# Designing a minibinder against bacterial D-aminoacyl-tRNA deacylase

The target is a bacterial D-aminoacyl-tRNA deacylase.

Target sequence: MRALIQRVSRASVSVDDSIVAQIDRGLLILVGFTEGDTEEKIRWIVNKIAKLRIFPDQDDKMNLSVVDVDGELLAVSQFTLYGDLNDGNRPSFTKAMAPALAEPMFKKFLDLLAIVTSKKIESGVFGAHMEVNLVNDGPVTIMLER

Starting binder: GKTYTLEQKVDRPPREGSRQAFNFKVEDGSTIFVIVQMVDGEPVAYIVNEDELDKYKAEAEYDKEKNKFRATLTKKS

All structures and binding effects here are computed rather than measured, and they may be mistaken.

## 1. N23Q

N23Q leaves predicted affinity about where it is, so the starting binder remains the reference. Asn23, on the binder's second strand, hydrogen bonds to the backbone of target Ile115. Glutamine offers the same amide on a longer arm, but only grazes Ile115 and target Ser118. That backbone bond seems to be dispensable.

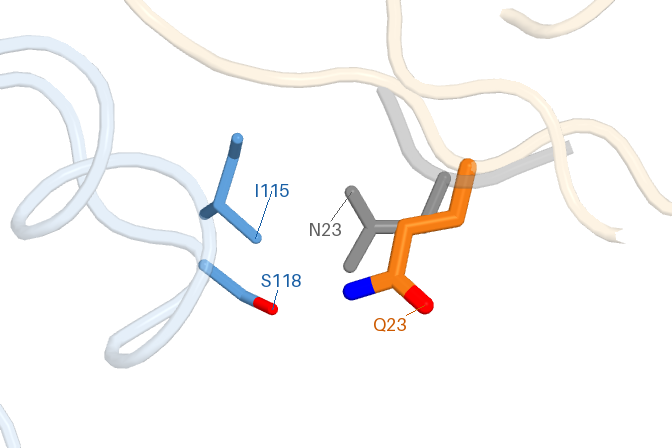
N23Q beside target Ile115 and Ser118, with the old side chain in gray, the new one in orange and target residues in blue. Only one of the repeated predictions is pictured each time, with dashes for its possible hydrogen bonds; only those that persist from model to model count as bonds in the text.

## 2. R12L

With R12L, computed binding goes down. Arg12 sits in a binder loop and forms salt bridges with target Asp24 and Glu72, despite the like charge of target Lys120 nearby. Leucine is shorter and uncharged, and finds no lasting partner. Binder Arg15 also rearranges, giving up its hydrogen bonds for a salt bridge with target Glu122. The acidic patch probably wants a positive charge.

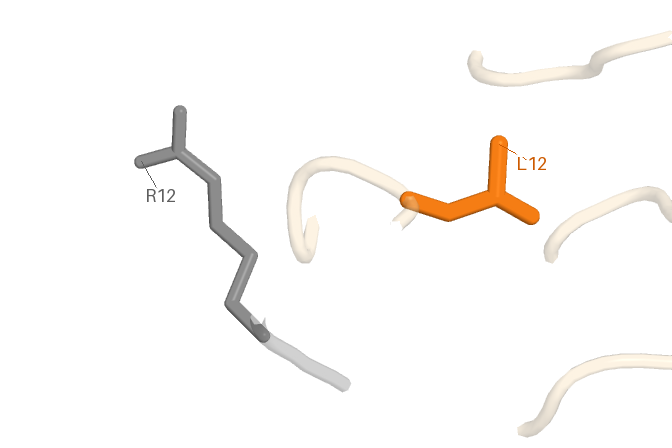
R12L, with the old binder laid onto the new pose and no target residue near enough to be drawn.

## 3. S18R and Q20H

Together, S18R and Q20H give a large predicted loss. In the reference, the binder's loop residue Ser18 rests against target Lys120, and Gln20 on the second strand hydrogen bonds to that lysine's backbone. The mutant cannot be placed reliably on the target. A bulky cation next to Lys120 is a plausible problem, but its effect cannot be separated from the histidine's.

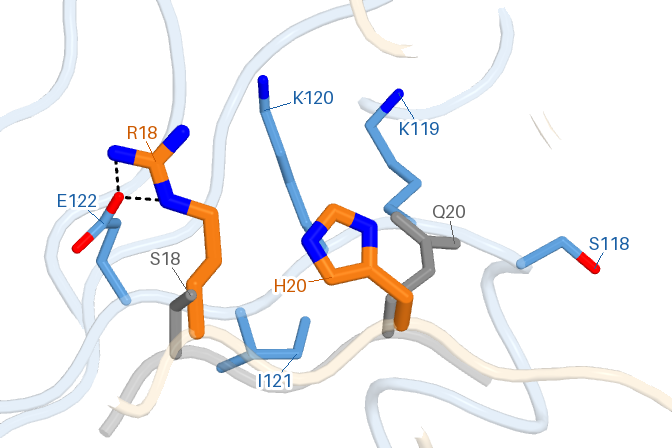
S18R and Q20H next to the target stretch from Ser118 to Glu122.

## 4. N23K

N23K is expected to enhance affinity, and this mutant becomes the reference. Binder Lys23 hydrogen bonds to target Ser118, replacing the asparagine's bond to the Ile115 backbone. Elsewhere, binder Arg19 gains a hydrogen bond to the backbone of target Lys107, while binder Ile35 slips off Ile115. Lysine's long, flexible chain may deliver a donor to the serine in a way that glutamine does not.

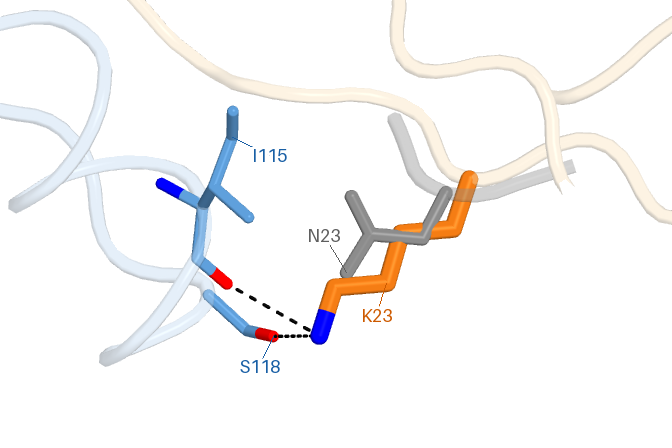
N23K with target Ile115 and Ser118.

## 5. Y46R

Predicted affinity is far lower with Y46R. Tyr46, on the binder's fourth strand, both hydrogen bonds to and packs against Lys107 and Asp111 on a target helix. Arginine could in principle pair with the aspartate, but no dependable binding pose emerges. In this reference the position also engages Lys107, where a positive charge may be a poor substitute for the tyrosine's neutral hydroxyl.

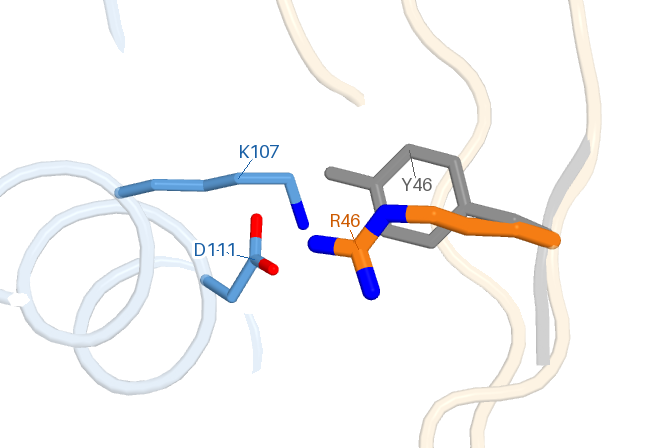
Y46R laid onto the earlier design's pose, with target Lys107 and Asp111.

## 6. Y46W

Y46W underperforms in silico by a wide margin. Tryptophan keeps an aromatic ring at this binder position, yet it makes only glancing contact with target Asp111 and loses the tyrosine's hydrogen bonds. Binder Arg19 also lets go of the target's Lys107 backbone. Aromatic character alone appears insufficient here.

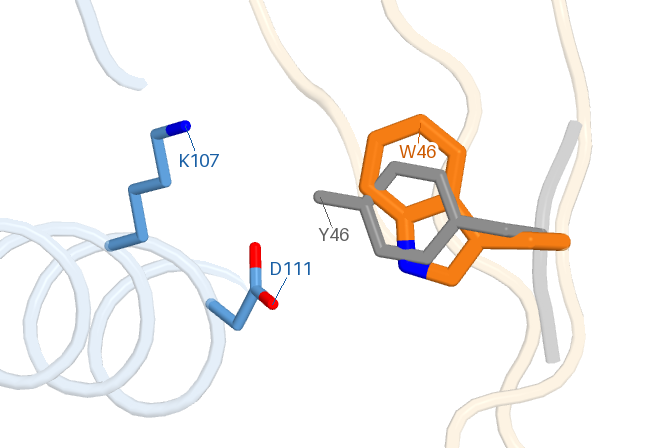
Y46W facing target Lys107 and Asp111.

## 7. Y46N

Computed binding drops sharply with Y46N, and the mutant has no trustworthy pose. Asparagine can donate and accept hydrogen bonds, as tyrosine does. It is much shorter, though, and probably cannot span the gap to target Lys107 and Asp111 or replace the ring's packing.

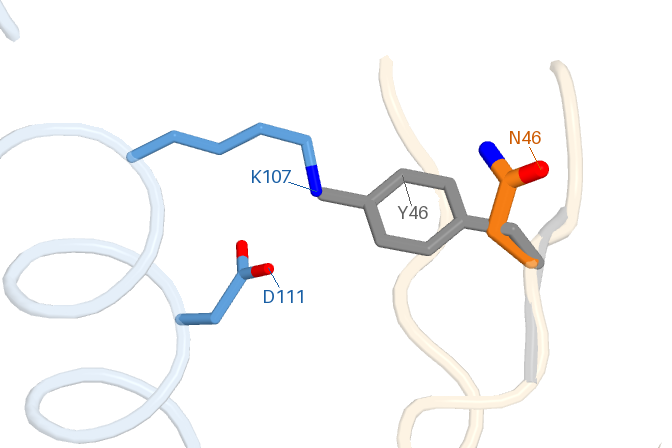
Y46N laid onto the earlier design's pose, near target Lys107 and Asp111.

## 8. E16A and F33M

The combination of E16A and F33M is expected to reduce affinity. Binder loop position 16 only brushes target Val20 with either side chain. On the third strand, Met33 lies against target Ile115 just as Phe33 does. Nearby binder residues adjust: Arg15 and Gln20 pick up contacts, while Arg19 loses its bond to the target's Lys107 backbone. These shifts do not clearly explain the loss, and neither substitution can be singled out.

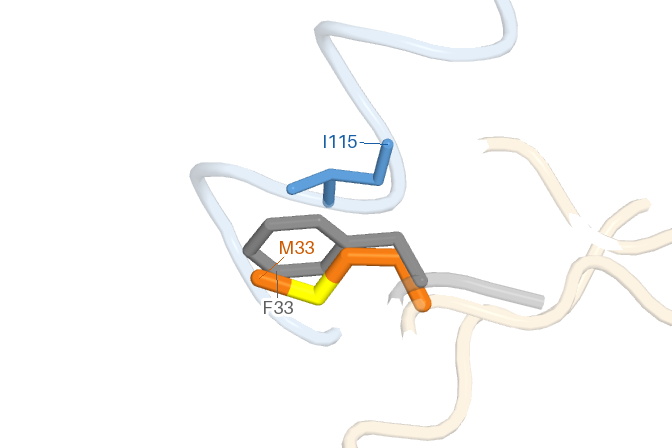
F33M against target Ile115.

## 9. R15F

R15F brings a large predicted loss. From its binder loop, Arg15 hydrogen bonds to target Gln22 and the backbone of target Ile19, and lies against target Ala21. Phenylalanine has no side-chain donors, and the resulting pose is too uncertain to interpret. This edge of a target strand likely calls for hydrogen bonding that a hydrophobic ring cannot supply.

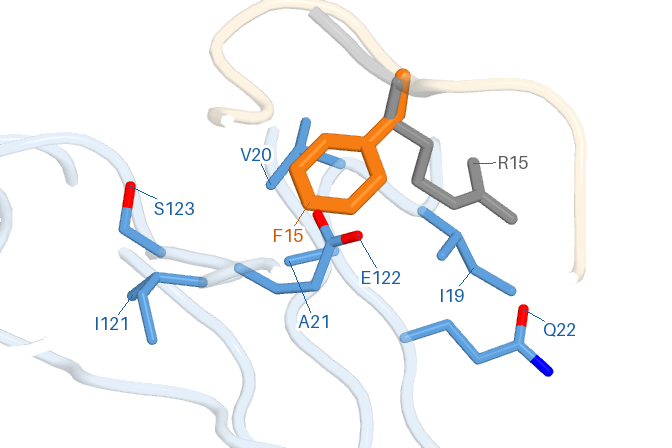
R15F laid onto the earlier design's pose, with target Ile19 to Gln22 and Ile121 to Ser123.

## 10. Y46H

With Y46H, predicted affinity is much lower. Histidine keeps a hydrogen bond to target Asp111, but loses the bond to target Lys107 and the packing against both. Binder Ile35 returns to target Ile115 without making up the difference. The smaller ring seems to do only part of the tyrosine's job in this reference.

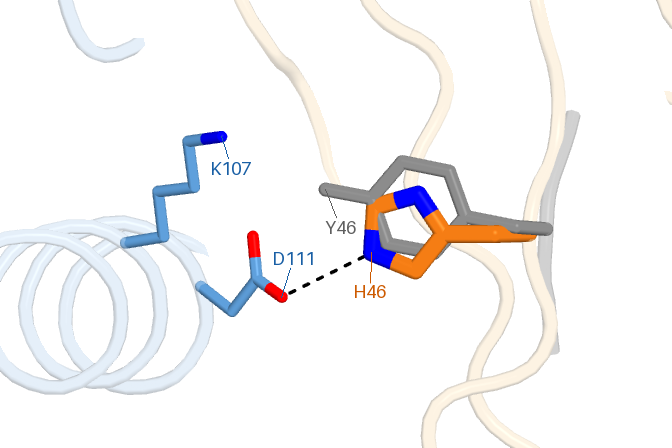
Y46H with target Lys107 and Asp111.

## 11. A21P

A21P outperforms the reference in silico and takes its place, keeping Lys23. Binder Ala21, on the second strand, packs against target Ala114 and Ile115. Proline retains Ala114 and trades Ile115 for Ser118 and Lys119 in the loop after the helix. Proline often disrupts strands, but here its compact ring may fill the corner between helix and loop while stiffening the backbone. Binder Arg19 and Tyr46 both give up their hydrogen bonds to target Lys107.

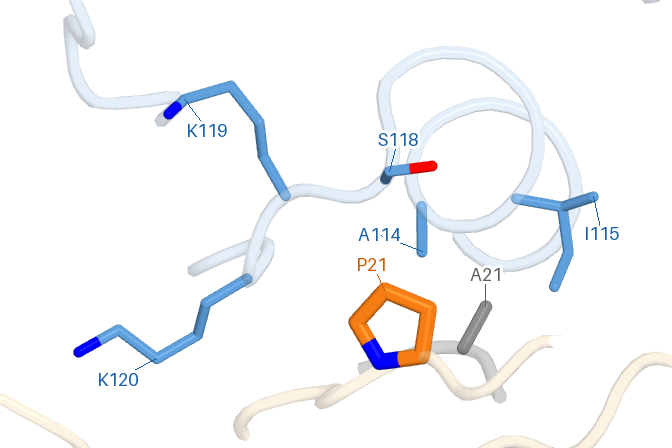
A21P among target Ala114, Ile115, Ser118, Lys119 and Lys120.

## 12. Y46R

On the Pro21 background, Y46R makes no appreciable difference to computed binding, and the reference keeps its tyrosine. Binder Tyr46 now bonds to and packs against only target Asp111, and arginine replaces this with a salt bridge to the same residue. The contrast with mutant 5 may arise because the position no longer engages Lys107. A substitution's effect can depend strongly on the rest of the binder.

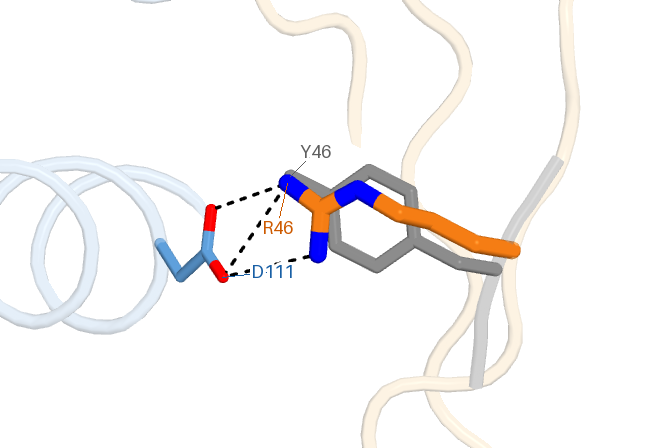
Y46R beside target Asp111.

## 13. R12V and F33I

Computed binding falls steeply when R12V is combined with F33I, and no reliable pose is found. Valine cannot reproduce binder Arg12's salt bridge to target Glu72 or its hydrogen bond to the target's Gln22 backbone. Isoleucine changes the shape presented to target Ile115. Losing the charge fits the result for R12L, but either substitution could contribute.

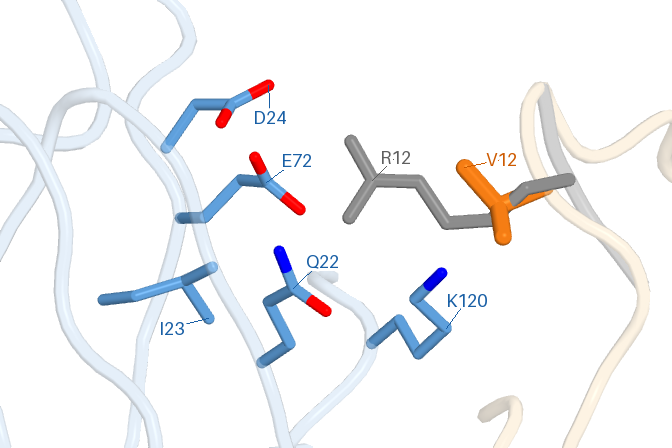
R12V laid onto the earlier design's pose, with target Gln22, Ile23, Asp24, Glu72 and Lys120.

## 14. V10L and Q20Y

V10L with Q20Y gives a predicted gain, and both are carried into the new reference. Binder loop position 10 has no steady contact with the target before or after. Gln20 by now only skims target Lys120, whereas Tyr20 packs against it, and aromatic rings suit a lysine's long aliphatic chain. Binder Val48 also takes over from Ile35 in touching target Asp111. The tyrosine offers the more visible explanation, but neither substitution is tested alone.

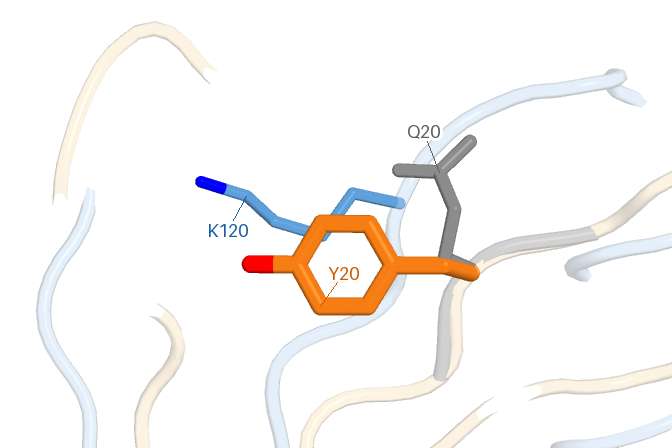
Q20Y alongside target Lys120.

## 15. Y46W

Y46W lowers predicted affinity against this reference, though less severely than in mutant 6. This time the binder's tryptophan hydrogen bonds to and packs against target Asp111, as the tyrosine does. The contacts therefore do not account for the loss, although the bulkier indole may fit less comfortably.

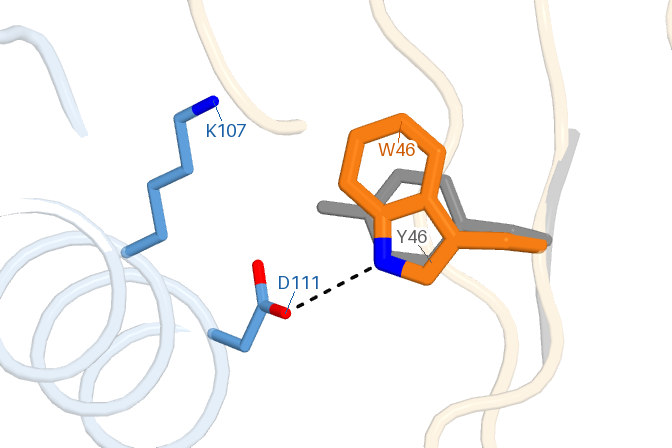
Y46W near target Lys107 and Asp111.

## 16. R12K

Predicted affinity holds roughly steady with R12K, so Arg12 stays. The binder's lysine forms a salt bridge with target Asp24 in place of arginine's bridge with Glu72. Binder Ser18 gains contact with target Lys120, and binder Arg15 loses its bond to target Gln22. Set beside the leucine result, this suggests that positive charge matters more than which acid it meets.

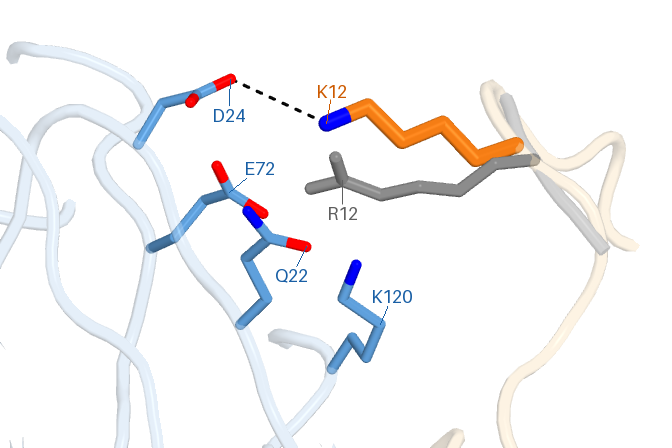
R12K with target Gln22, Asp24, Glu72 and Lys120.

## The resulting binder

The best design is mutant 14, which carries V10L, Q20Y, A21P and N23K. Its predicted affinity is far higher than the starting binder's, and its interface is modelled with confidence.

Final binder: GKTYTLEQKLDRPPREGSRYPFKFKVEDGSTIFVIVQMVDGEPVAYIVNEDELDKYKAEAEYDKEKNKFRATLTKKS

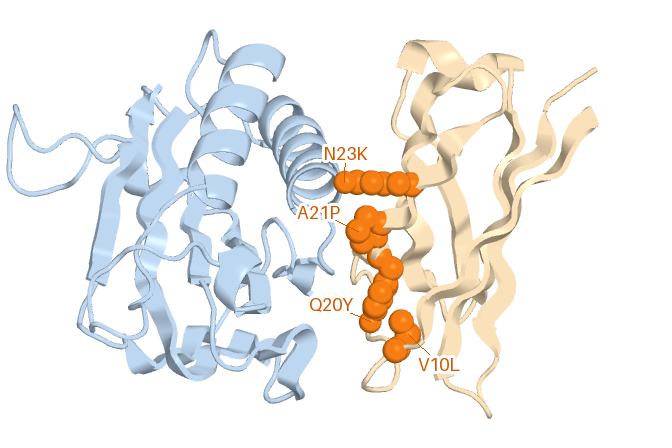
The whole final complex, with the target in pale blue, the binder in pale orange and side chains that differ from the start as orange spheres.

## What this target wants

The predictions favor a binder strand running along the target's helix and the loop after it. Binder Arg19, unchanged throughout, pairs its backbone with target Ile121 and forms a salt bridge with Asp111. Further along, compact Pro21 fits against target Ala114, Ser118 and Lys119, and long Lys23 donates a hydrogen bond to Ser118. Tyr20 covers target Lys120, though its benefit is seen only together with Leu10.

On the helix, target Ile115 is met by the binder's hydrophobic Phe33, Ile35 and Val48. Target Asp111 favors tyrosine at binder position 46, with arginine an equal in the Pro21 background. In the binder's loop, the models prefer a cation at position 12 for target Asp24 or Glu72, and arginine's donors at position 15 for target Ile19 and Gln22.

The predictions argue against hydrophobic replacements at binder positions 12 and 15, and against tryptophan, histidine or asparagine at 46. The S18R and Q20H pair also fares badly. Replacing Phe33 deserves caution, although both predicted losses there involve a second substitution.